Target, a YdhG-like domain-containing protein from Bacillota: MEKDIIDEYIQNQDENVQEILVNVRKIIETALPEFTISLAYGMPTYKSKRNLIHFAANKNHLGVYPTPKVIEAFSDELKEYKTSKGAVQFPYNKPIPYELIGKMAKYSYDLYTR

Starting antibody Fv: VH: QVQLQESGPGLVKPSETLSLTCTVSGGSEDGYYIYEGWIRQPPGKGLEWIGSIDFQLDPKYNPSLKSRVTISVDTSKNQFSLKMNSMTAADTAVYYCAREDVLEVEEGEEEEEEEESYWGQGTLVTVSS VL: QSALTQPPSVSGAPGQRVAISCTGSSANINSEIELHWYQQLPRTAPKLLIYGNNQRPSGVPDRFSGSQSGTSASLVITGLQPEDEADYFCQSYDHVDQAAVFGTGTKVTVL

A model of the two together, with the target as the first chain:
């Protein structure tokens, strides 16, 4: 009923990406025991004690920023994707690995909140 | 340490295209960048965000400038660039390139996130016949 | 579209407290949007002073603090020092325009 900043972010994206972003939101929020939301760097952001994970809709891919340590921890699972020190790209022309995104969010939470 | 330096012409004729390049050198093992971008400041006035580009190579632009601005990256040279078409006297300003990084910092037994912003020295661009 | 509004100038004597307001709209200042502050010393590039409304990067003294409430943010400097004489800019993200936006800037003068 009430829209939050992430709902507004999603509504501003191309229609063909909105369903993906809704699903990303659902999997992250299911994975995180506790969080607040914000828009940081213009990106949907999940925080608990510190920023845990960001995501962004780009023209041809979903960007996910789960932190450098999480990227390292999931390097085997991420070897088919373009990565940087703290980020990974998931092309829209391949299935989005929602379960993997959820695992990265949970790992970030476990790493930084306990 | 990350260092940024602008390069390009200091004088541009009206209606011509401004082309600036920012060279990024150095690095931080403790951090990674989120955005690289351009900001300008007319003499004696405030800061105006022009646009930025992130790791995902998806640029964002100031709505009032977007019709004439292009930001691009050359990763092989550690450079990112600004092109601005149809320059007028109102575009005279100091142009800065900047980069926003996230740093991982230890605080006791916990790791914390910190933000850092790196800016070039700025280059004055004058639009005059 | 709208720039963030700041007072053009504030002043104080050494050791005093000054506060700088930054006012916007719900599109660019609210409890869900992270706001930043930059310090620009004379003839230099801006430097990040406060990020995420109230966090200080390493090297920024704790006499600088930030807060956000409603559609406004505030930067407070306590124990004002001569080296604090500078221009100060808030910066936020306008989620309607999907663009960063700076405030109009405030000159701090140390008397």
């Amino acid at each position: 009923m009430e829209k939050d900043i992430i709902d507004e972010y999603i509504q501003n994206q191309d229609e063909n990406v909105q369903e993906i972003l809704v699903n990303v939101r659902k999997i992250i929020e299911t994975a995180l025991p506790e969080f607040t939301i914000s828009l940081a760097y213009g990106m949907p952001t999940y925080k608990s004690k510190r920023n845990l994970i960001h995501f962004a809709a780009n023209k041809n891919h979903l960007g996910v920023y789960p932190t450098p340590k999480v990227i390292e921890a999931f390097s085997d699972e991420l070897k088919e994707y373009k990565t940087s020190k703290g980020a990974v790209q998931f092309p829209y022309n391949k299935p989005i690995p929602y379960e993997l995104i959820g695992k990265m969010a949970k790992y970030s939470y476990d790493l930084y909140t306990r | 340490q990350v260092q940024l330096q602008e390069s390009g012409p200091g004088l541009v004729k009206p209606s011509e295209t401004l082309s600036l390049t920012c060279t990024v050198s150095g690095g931080s093992e403790d951090g990674y960048y989120i955005y690289e971008g351009w900001i300008r400041q007319p003499p004696g006035k405030g800061l105006e965000w022009i646009g930025s580009i992130d790791f995902q190579l998806d640029p964002k632009y100031n709505p009032s400038l977007k019709s004439r601005v292009t930001i691009s990256v050359d990763t092989s040279k550690n450079q990112f660039s600004l092109k601005m078409n149809s320059m007028t006297a109102a575009d005279t300003a100091v142009y800065y390139c900047a980069r926003e990084d996230v740093l991982e910092v230890e605080e006791g037994e916990e790791e914390e996130e910190e933000e850092e912003s790196y800016w070039g020295q700025g280059t004055l661009v004058t639009v005059s016949s | 579209q709208s720039a963030l509004t700041q007072p053009p100038s504030v002043s104080g004597a050494p050791g005093q407290r000054v506060a700088i307001s930054c006012t916007g709209s719900s599109a660019n200042i609210n409890s869900e949007i992270e706001l930043h502050w930059y310090q620009q010393l004379p003839r230099t590039a801006p430097k990040l002073l406060i990020y995420g409304n109230n966090q200080r990067p390493s090297g920024v003294p704790d006499r600088f603090s930030g807060s956000q409430s409603g559609t406004s943010a505030s930067l407070v400097i306590t124990g004002l020092q001569p080296e604090d004489e500078a221009d100060y800019f808030c910066q936020s993200y306008d989620h309607v325009d999907q663009a960063a936006v700076f405030g109009t800037g405030t000159k701090v003068t140390v008397l």

All structures and binding effects described here came from computation, and none was measured. Numbering runs sequentially along each chain. Antibody residues are marked heavy or light, and unmarked residues belong to the target.

In the starting model, the light chain covered target Ile5, Glu8 and Asn12 on a helix near the N terminus, along with the strand from Ser38 to Ala40 and nearby Gly42. Heavy CDR-H1 met the loop around Lys85, while CDR-H2 reached Ser84, Ala87, His61 and Gln89. The glutamate-rich CDR-H3 formed salt bridges with Arg50 and Lys69, and it joined CDR-H1 in contacting Tyr41.

## Variant 1: light His95Val

Light His95Val came out ahead of the starting design in the prediction. In CDR-L3, the histidine had rested against Ile5 and Glu8, hydrogen bonding to Glu8 and, through its backbone, to Asn12. Valine gave up those bonds but stayed against Ile5 and Glu8 and also reached Tyr9 and Leu39. Elsewhere, light Ile33 gained contact with Leu39, light Gln98 bonded to the Asn12 backbone, and heavy Gln56 lost its packing against Asn58. A compact, nonpolar side chain probably suited this largely hydrophobic patch better than a polar ring. This variant became the parent sequence.

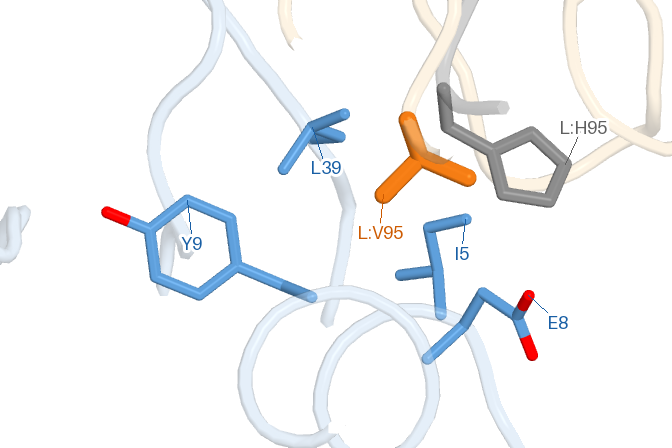
Light His95Val is shown with target Ile5, Glu8, Tyr9 and Leu39, with the old side chain in gray, the new one in orange and target residues in blue. These views use one predicted model apiece and draw its polar contacts as dashes; the text goes by what most predictions agree on, which may be fewer bonds.

## Variant 2: heavy Glu113Thr

Heavy Glu113Thr left predicted binding about level with the parent sequence. This CDR-H3 glutamate had formed a salt bridge with Arg50 and a hydrogen bond with Asn51, whereas the shorter, neutral threonine simply lay against Arg50. Heavy Glu104 also paired with Arg50 in the parent sequence, which may have softened the loss. The replacement was not kept.

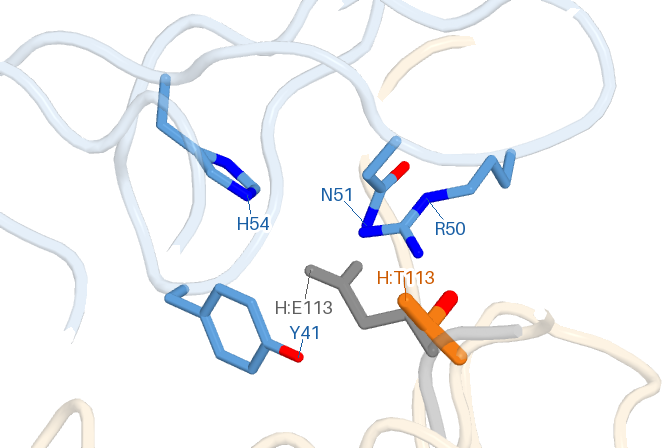
Heavy Glu113Thr is shown with target Tyr41, Arg50, Asn51 and His54.

## Variant 3: heavy Glu111Val

Heavy Glu111Val was predicted to be tolerated, without benefit. The glutamate, also in CDR-H3, had lain against Lys69 and Tyr112 and formed a salt bridge with the lysine. Valine lost these interactions and only grazed Arg50. Surface salt bridges often contribute little because water competes for both partners, which might have been the case here. The parent sequence stood.

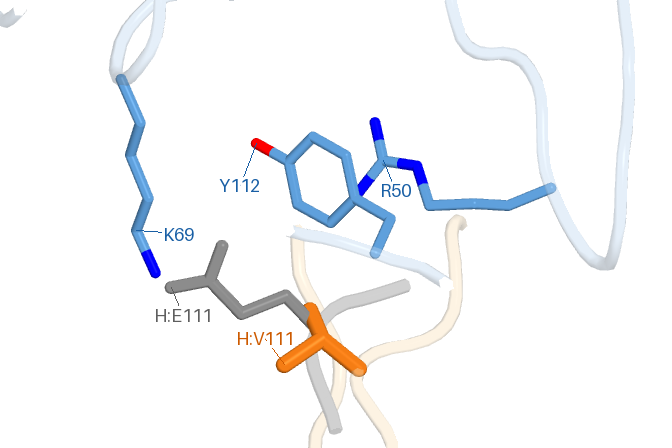
Heavy Glu111Val appears beside target Arg50, Lys69 and Tyr112.

## Variant 4: light Tyr93Trp

Light Tyr93Trp brought neither a predicted gain nor a loss. At this CDR-L3 position, tryptophan leaned on Leu39 and Gly42 just as tyrosine had. Either aromatic ring apparently covered this surface adequately, and the larger one found no new partner. Tyrosine was retained.

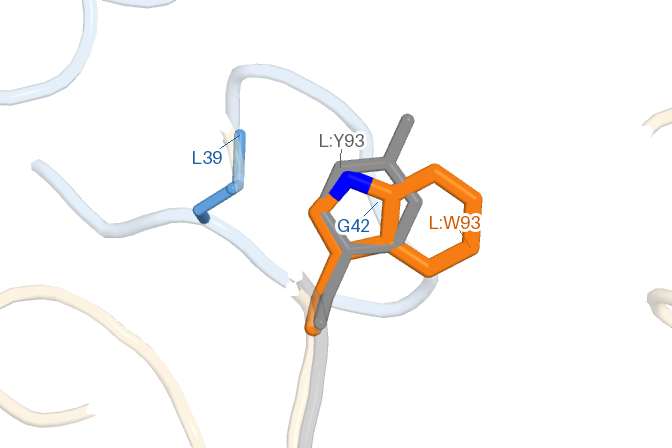
Light Tyr93Trp is drawn with target Leu39 and Gly42.

## Variant 5: heavy Gly31Arg

With heavy Gly31Arg, predicted binding was essentially unchanged. The CDR-H1 glycine had made a backbone hydrogen bond to Lys85, and arginine replaced it with only a glancing contact. A positive side chain offers little to a lysine, although the contacts did not explain why losing the bond carried no evident cost. Glycine stayed in the parent sequence.

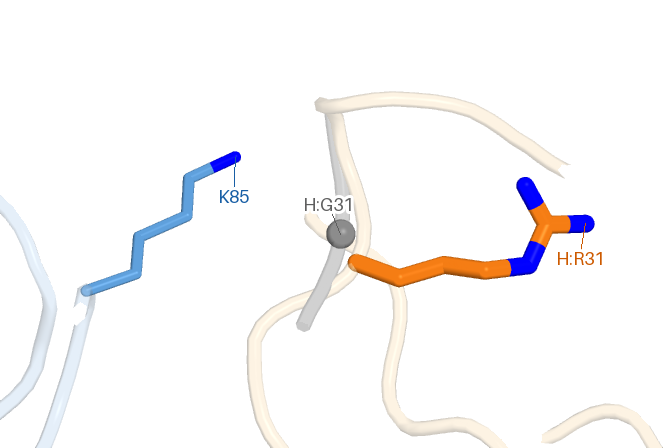
Heavy Gly31Arg is shown with target Lys85.

## Variant 6: heavy Glu111Phe

Heavy Glu111Phe came out even with the parent sequence in the prediction and was not adopted. Phenylalanine kept the contact with Tyr112 but lost both the packing and the salt bridge with Lys69. The aromatic contact may have compensated, or, as the valine variant suggested, the charge pair may have been worth little.

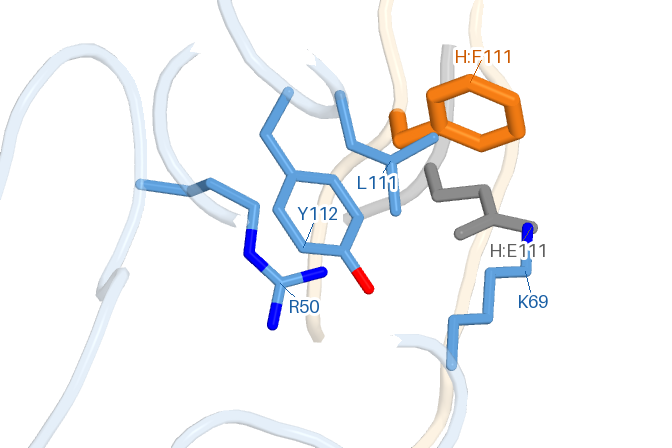
Heavy Glu111Phe appears with target Arg50, Lys69, Leu111 and Tyr112.

## Variant 7: heavy Glu106Gln

Heavy Glu106Gln made no appreciable difference to predicted binding. Neither glutamate nor its neutral amide counterpart held a consistent target contact from this CDR-H3 position, so removing the charge presumably disturbed little. A contact appeared elsewhere, between heavy Phe55 and Thr83, without evident benefit. The parent sequence was unchanged.

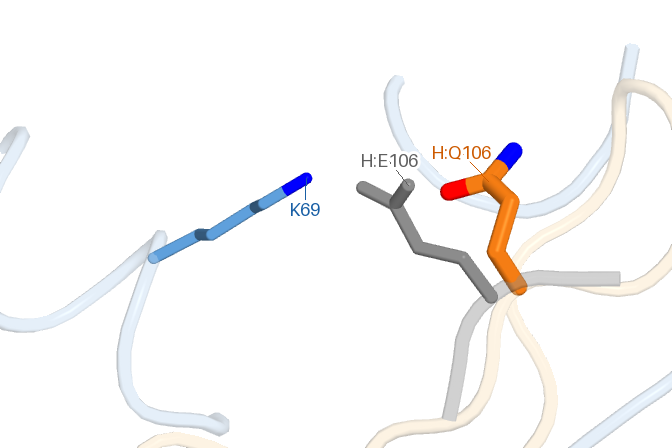
Heavy Glu106Gln is drawn with target Lys69.

## Variant 8: heavy Asp30Glu

The prediction for heavy Asp30Glu was neutral. The CDR-H1 aspartate had no lasting contact with the target, and lengthening the acidic side chain by a methylene group did not create one. Aspartate was retained.

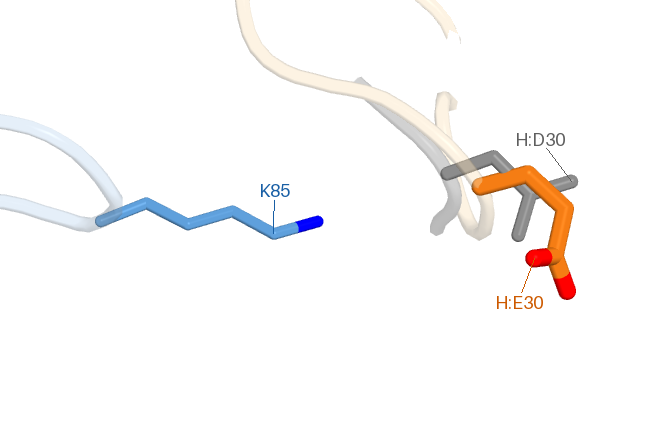
Heavy Asp30Glu is shown with target Lys85.

## Variant 9: heavy Glu104Asn

Heavy Glu104Asn was about as good a predicted binder as the parent sequence, which was kept. The CDR-H3 glutamate's salt bridge with Arg50 disappeared, and asparagine merely brushed Arg50 and Pro68. Together with heavy Glu113Thr, this suggested that either acidic partner of Arg50 could be spared individually. Removing both was not tested.

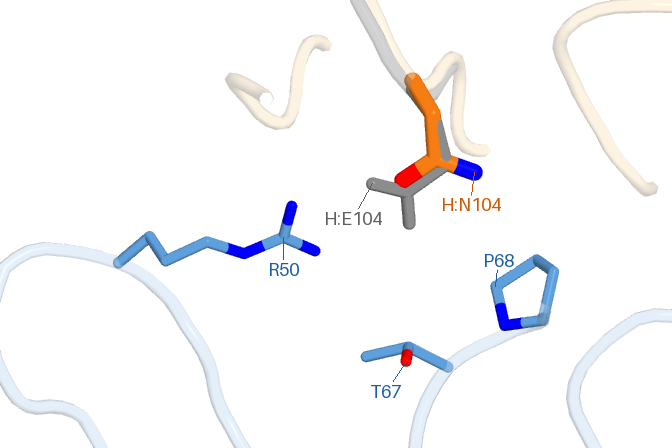
Heavy Glu104Asn appears with target Arg50, Thr67 and Pro68.

## Variant 10: light Val95Pro

Predicted binding was weaker with light Val95Pro. Valine had touched Ile5, Glu8, Tyr9 and Leu39, but proline kept only Glu8. The hydrogen bond from light Gln98 to the Asn12 backbone was also lost, while heavy Ile34 gained a contact with Met43. Although proline is nonpolar, its ring folds back onto the backbone and restricts it, which probably kept this part of CDR-L3 from fitting the hydrophobic patch. Valine remained in the parent sequence.

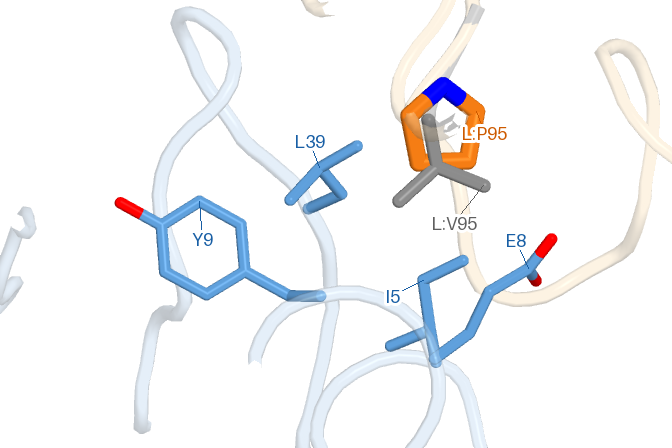
Light Val95Pro is drawn with target Ile5, Glu8, Tyr9 and Leu39.

## Variant 11: heavy Glu111Met

Heavy Glu111Met was predicted to be tolerated but offered no advantage. Like phenylalanine, the flexible methionine lay against Tyr112 and gave up the glutamate's interactions with Lys69. Nearby, heavy Glu113 gained a hydrogen bond to the Asn51 backbone. The negative charge again appeared dispensable, and the replacement was not carried forward.

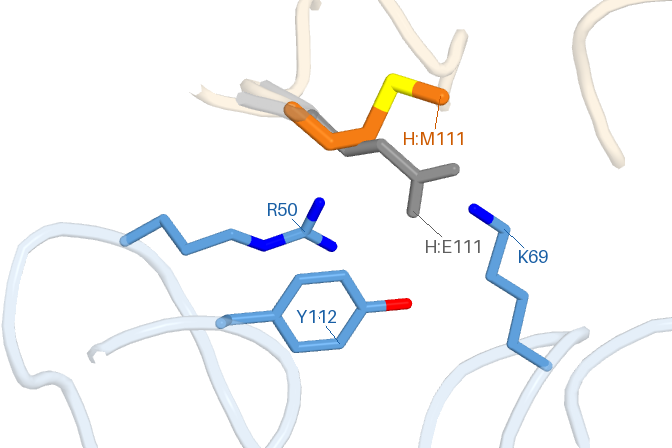
Heavy Glu111Met is shown with target Arg50, Lys69 and Tyr112.

## Variant 12: heavy Glu106Asp

Heavy Glu106Asp roughly matched the parent sequence in the prediction. The shorter acid, like the original, made no persistent target contact, although heavy Phe55 picked up a contact with Gln89. Neither charge nor length seemed to matter much at heavy position 106, and glutamate was kept.

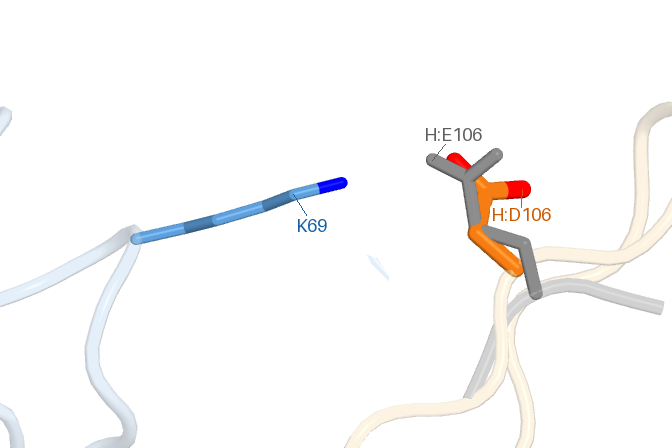
Heavy Glu106Asp appears with target Lys69.

## Variant 13: heavy Asp30Val

Heavy Asp30Val had little effect on predicted binding. Where aspartate had lacked a stable contact, valine just skimmed Lys85. The position probably lay too far toward the rim of the interface for a small hydrophobic group to bury useful surface. The parent sequence stood.

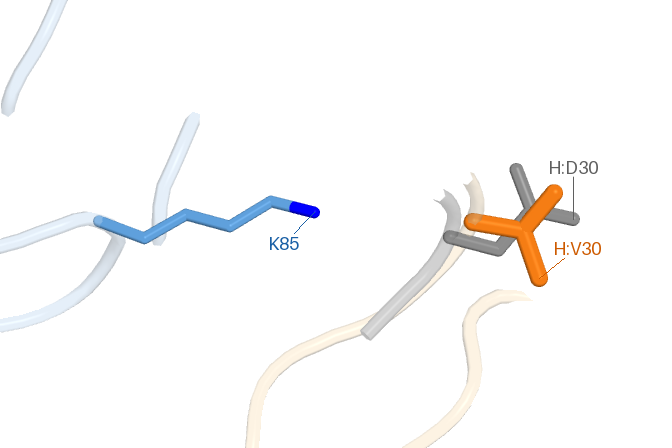
Heavy Asp30Val is drawn with target Lys85.

## Variant 14: heavy Glu111Tyr

Heavy Glu111Tyr came out neither ahead nor behind in the prediction. Tyrosine preserved the packing against both Lys69 and Tyr112 but could not form the salt bridge. Valine, phenylalanine, methionine and tyrosine had thus all fared like glutamate despite differing contacts, implying that this position contributed little. Glutamate was retained.

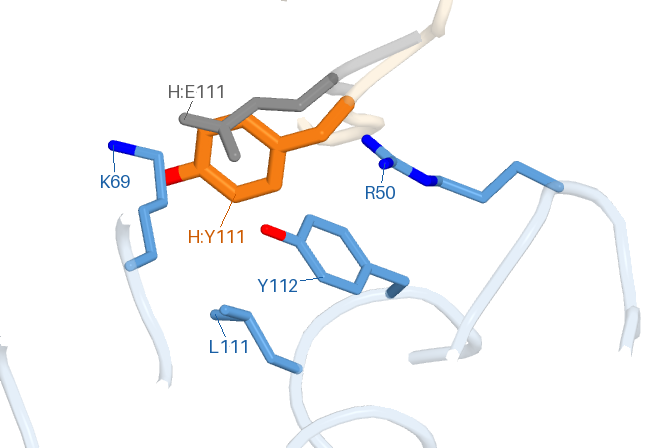
Heavy Glu111Tyr is shown with target Arg50, Lys69, Leu111 and Tyr112.

## Variant 15: heavy Phe55Gln

Heavy Phe55Gln gave a predicted gain over the parent sequence. The CDR-H2 phenylalanine had rested against Tyr65, Ser84 and Ala87, and glutamine exchanged that packing for a hydrogen bond to Ser84. Neighbouring heavy Gln56 gained contact with Ala87, while heavy Tyr35 lost its hydrogen bond to the Tyr41 backbone. An amide may have suited this polar loop better than a bulky ring, and may also have left room for heavy Gln56. The replacement joined light His95Val in the parent sequence.

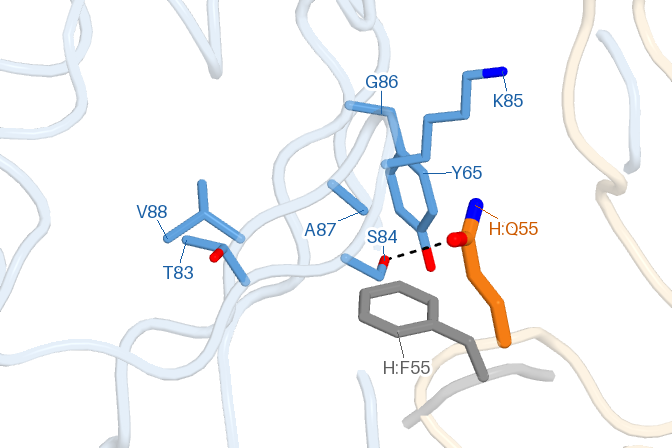
Heavy Phe55Gln appears with target Tyr65 and the segment from Thr83 to Val88.

## Variant 16: light Tyr93Leu

Light Tyr93Leu was a far poorer predicted binder than the parent sequence. Leucine still met Leu39 but lost the tyrosine's contact with Gly42. The heavy chain was also affected: hydrogen bonds from heavy Gly31 to Lys85 and from heavy Asp54 to Tyr65 disappeared, as did the contact of heavy Ile34 with Tyr41. In their place, the heavy Asp30 backbone bonded to Lys85, and heavy Tyr33 met Tyr41 and Met43.

A flat ring can lie closely against the exposed backbone of a glycine, which may explain why tyrosine and tryptophan served here while branched leucine did not. The wider changes suggested that the Fv had also shifted on the target. The replacement was rejected.

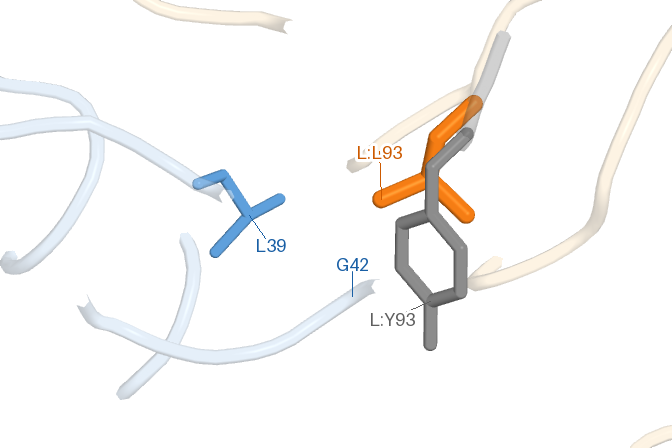
Light Tyr93Leu is drawn with target Leu39 and Gly42.

## Resulting design and site preferences

The best design carried light His95Val/heavy Phe55Gln, and its predicted binding was far stronger than that of the starting Fv. Its interface was modelled with confidence.

Final sequence: VH: QVQLQESGPGLVKPSETLSLTCTVSGGSEDGYYIYEGWIRQPPGKGLEWIGSIDQQLDPKYNPSLKSRVTISVDTSKNQFSLKMNSMTAADTAVYYCAREDVLEVEEGEEEEEEEESYWGQGTLVTVSS VL: QSALTQPPSVSGAPGQRVAISCTGSSANINSEIELHWYQQLPRTAPKLLIYGNNQRPSGVPDRFSGSQSGTSASLVITGLQPEDEADYFCQSYDVVDQAAVFGTGTKVTVL

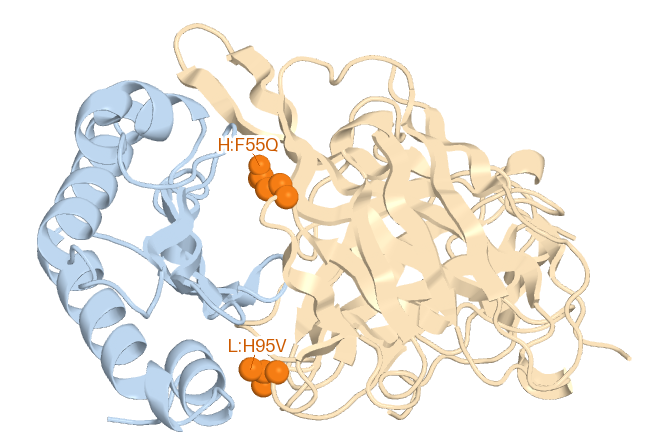
The final complex is shown with the target in pale blue, the antibody in pale orange and the side chains from light His95Val/heavy Phe55Gln as orange spheres.

The predictions favored a close fit around target Leu39, with a compact, branched hydrophobic residue at light position 95 reaching Ile5, Tyr9 and Leu39, and an aromatic ring at light position 93 spanning Leu39 and Gly42. At heavy position 55, they favored a polar side chain able to hydrogen bond with Ser84.

Other parts of the modelled interface were never varied, so their preferences remained untested. Light Glu32 and light Glu34 paired backbone to backbone with Leu39, and heavy Tyr32 lay against Pro68, Lys85 and Gly86. Heavy Gln56 hydrogen bonded to Asn58, His61, Tyr65 and the Val88 backbone, while heavy Ile34, heavy Val102 and heavy Glu115 gathered around Tyr41.

The replacements tried at heavy positions 30, 31, 104, 106, 111 and 113 changed predicted binding little, even when they removed a salt bridge. The choices that the predictions disfavored were phenylalanine at heavy position 55, histidine or proline at light position 95 and, most strongly, leucine in place of the aromatic ring at light position 93.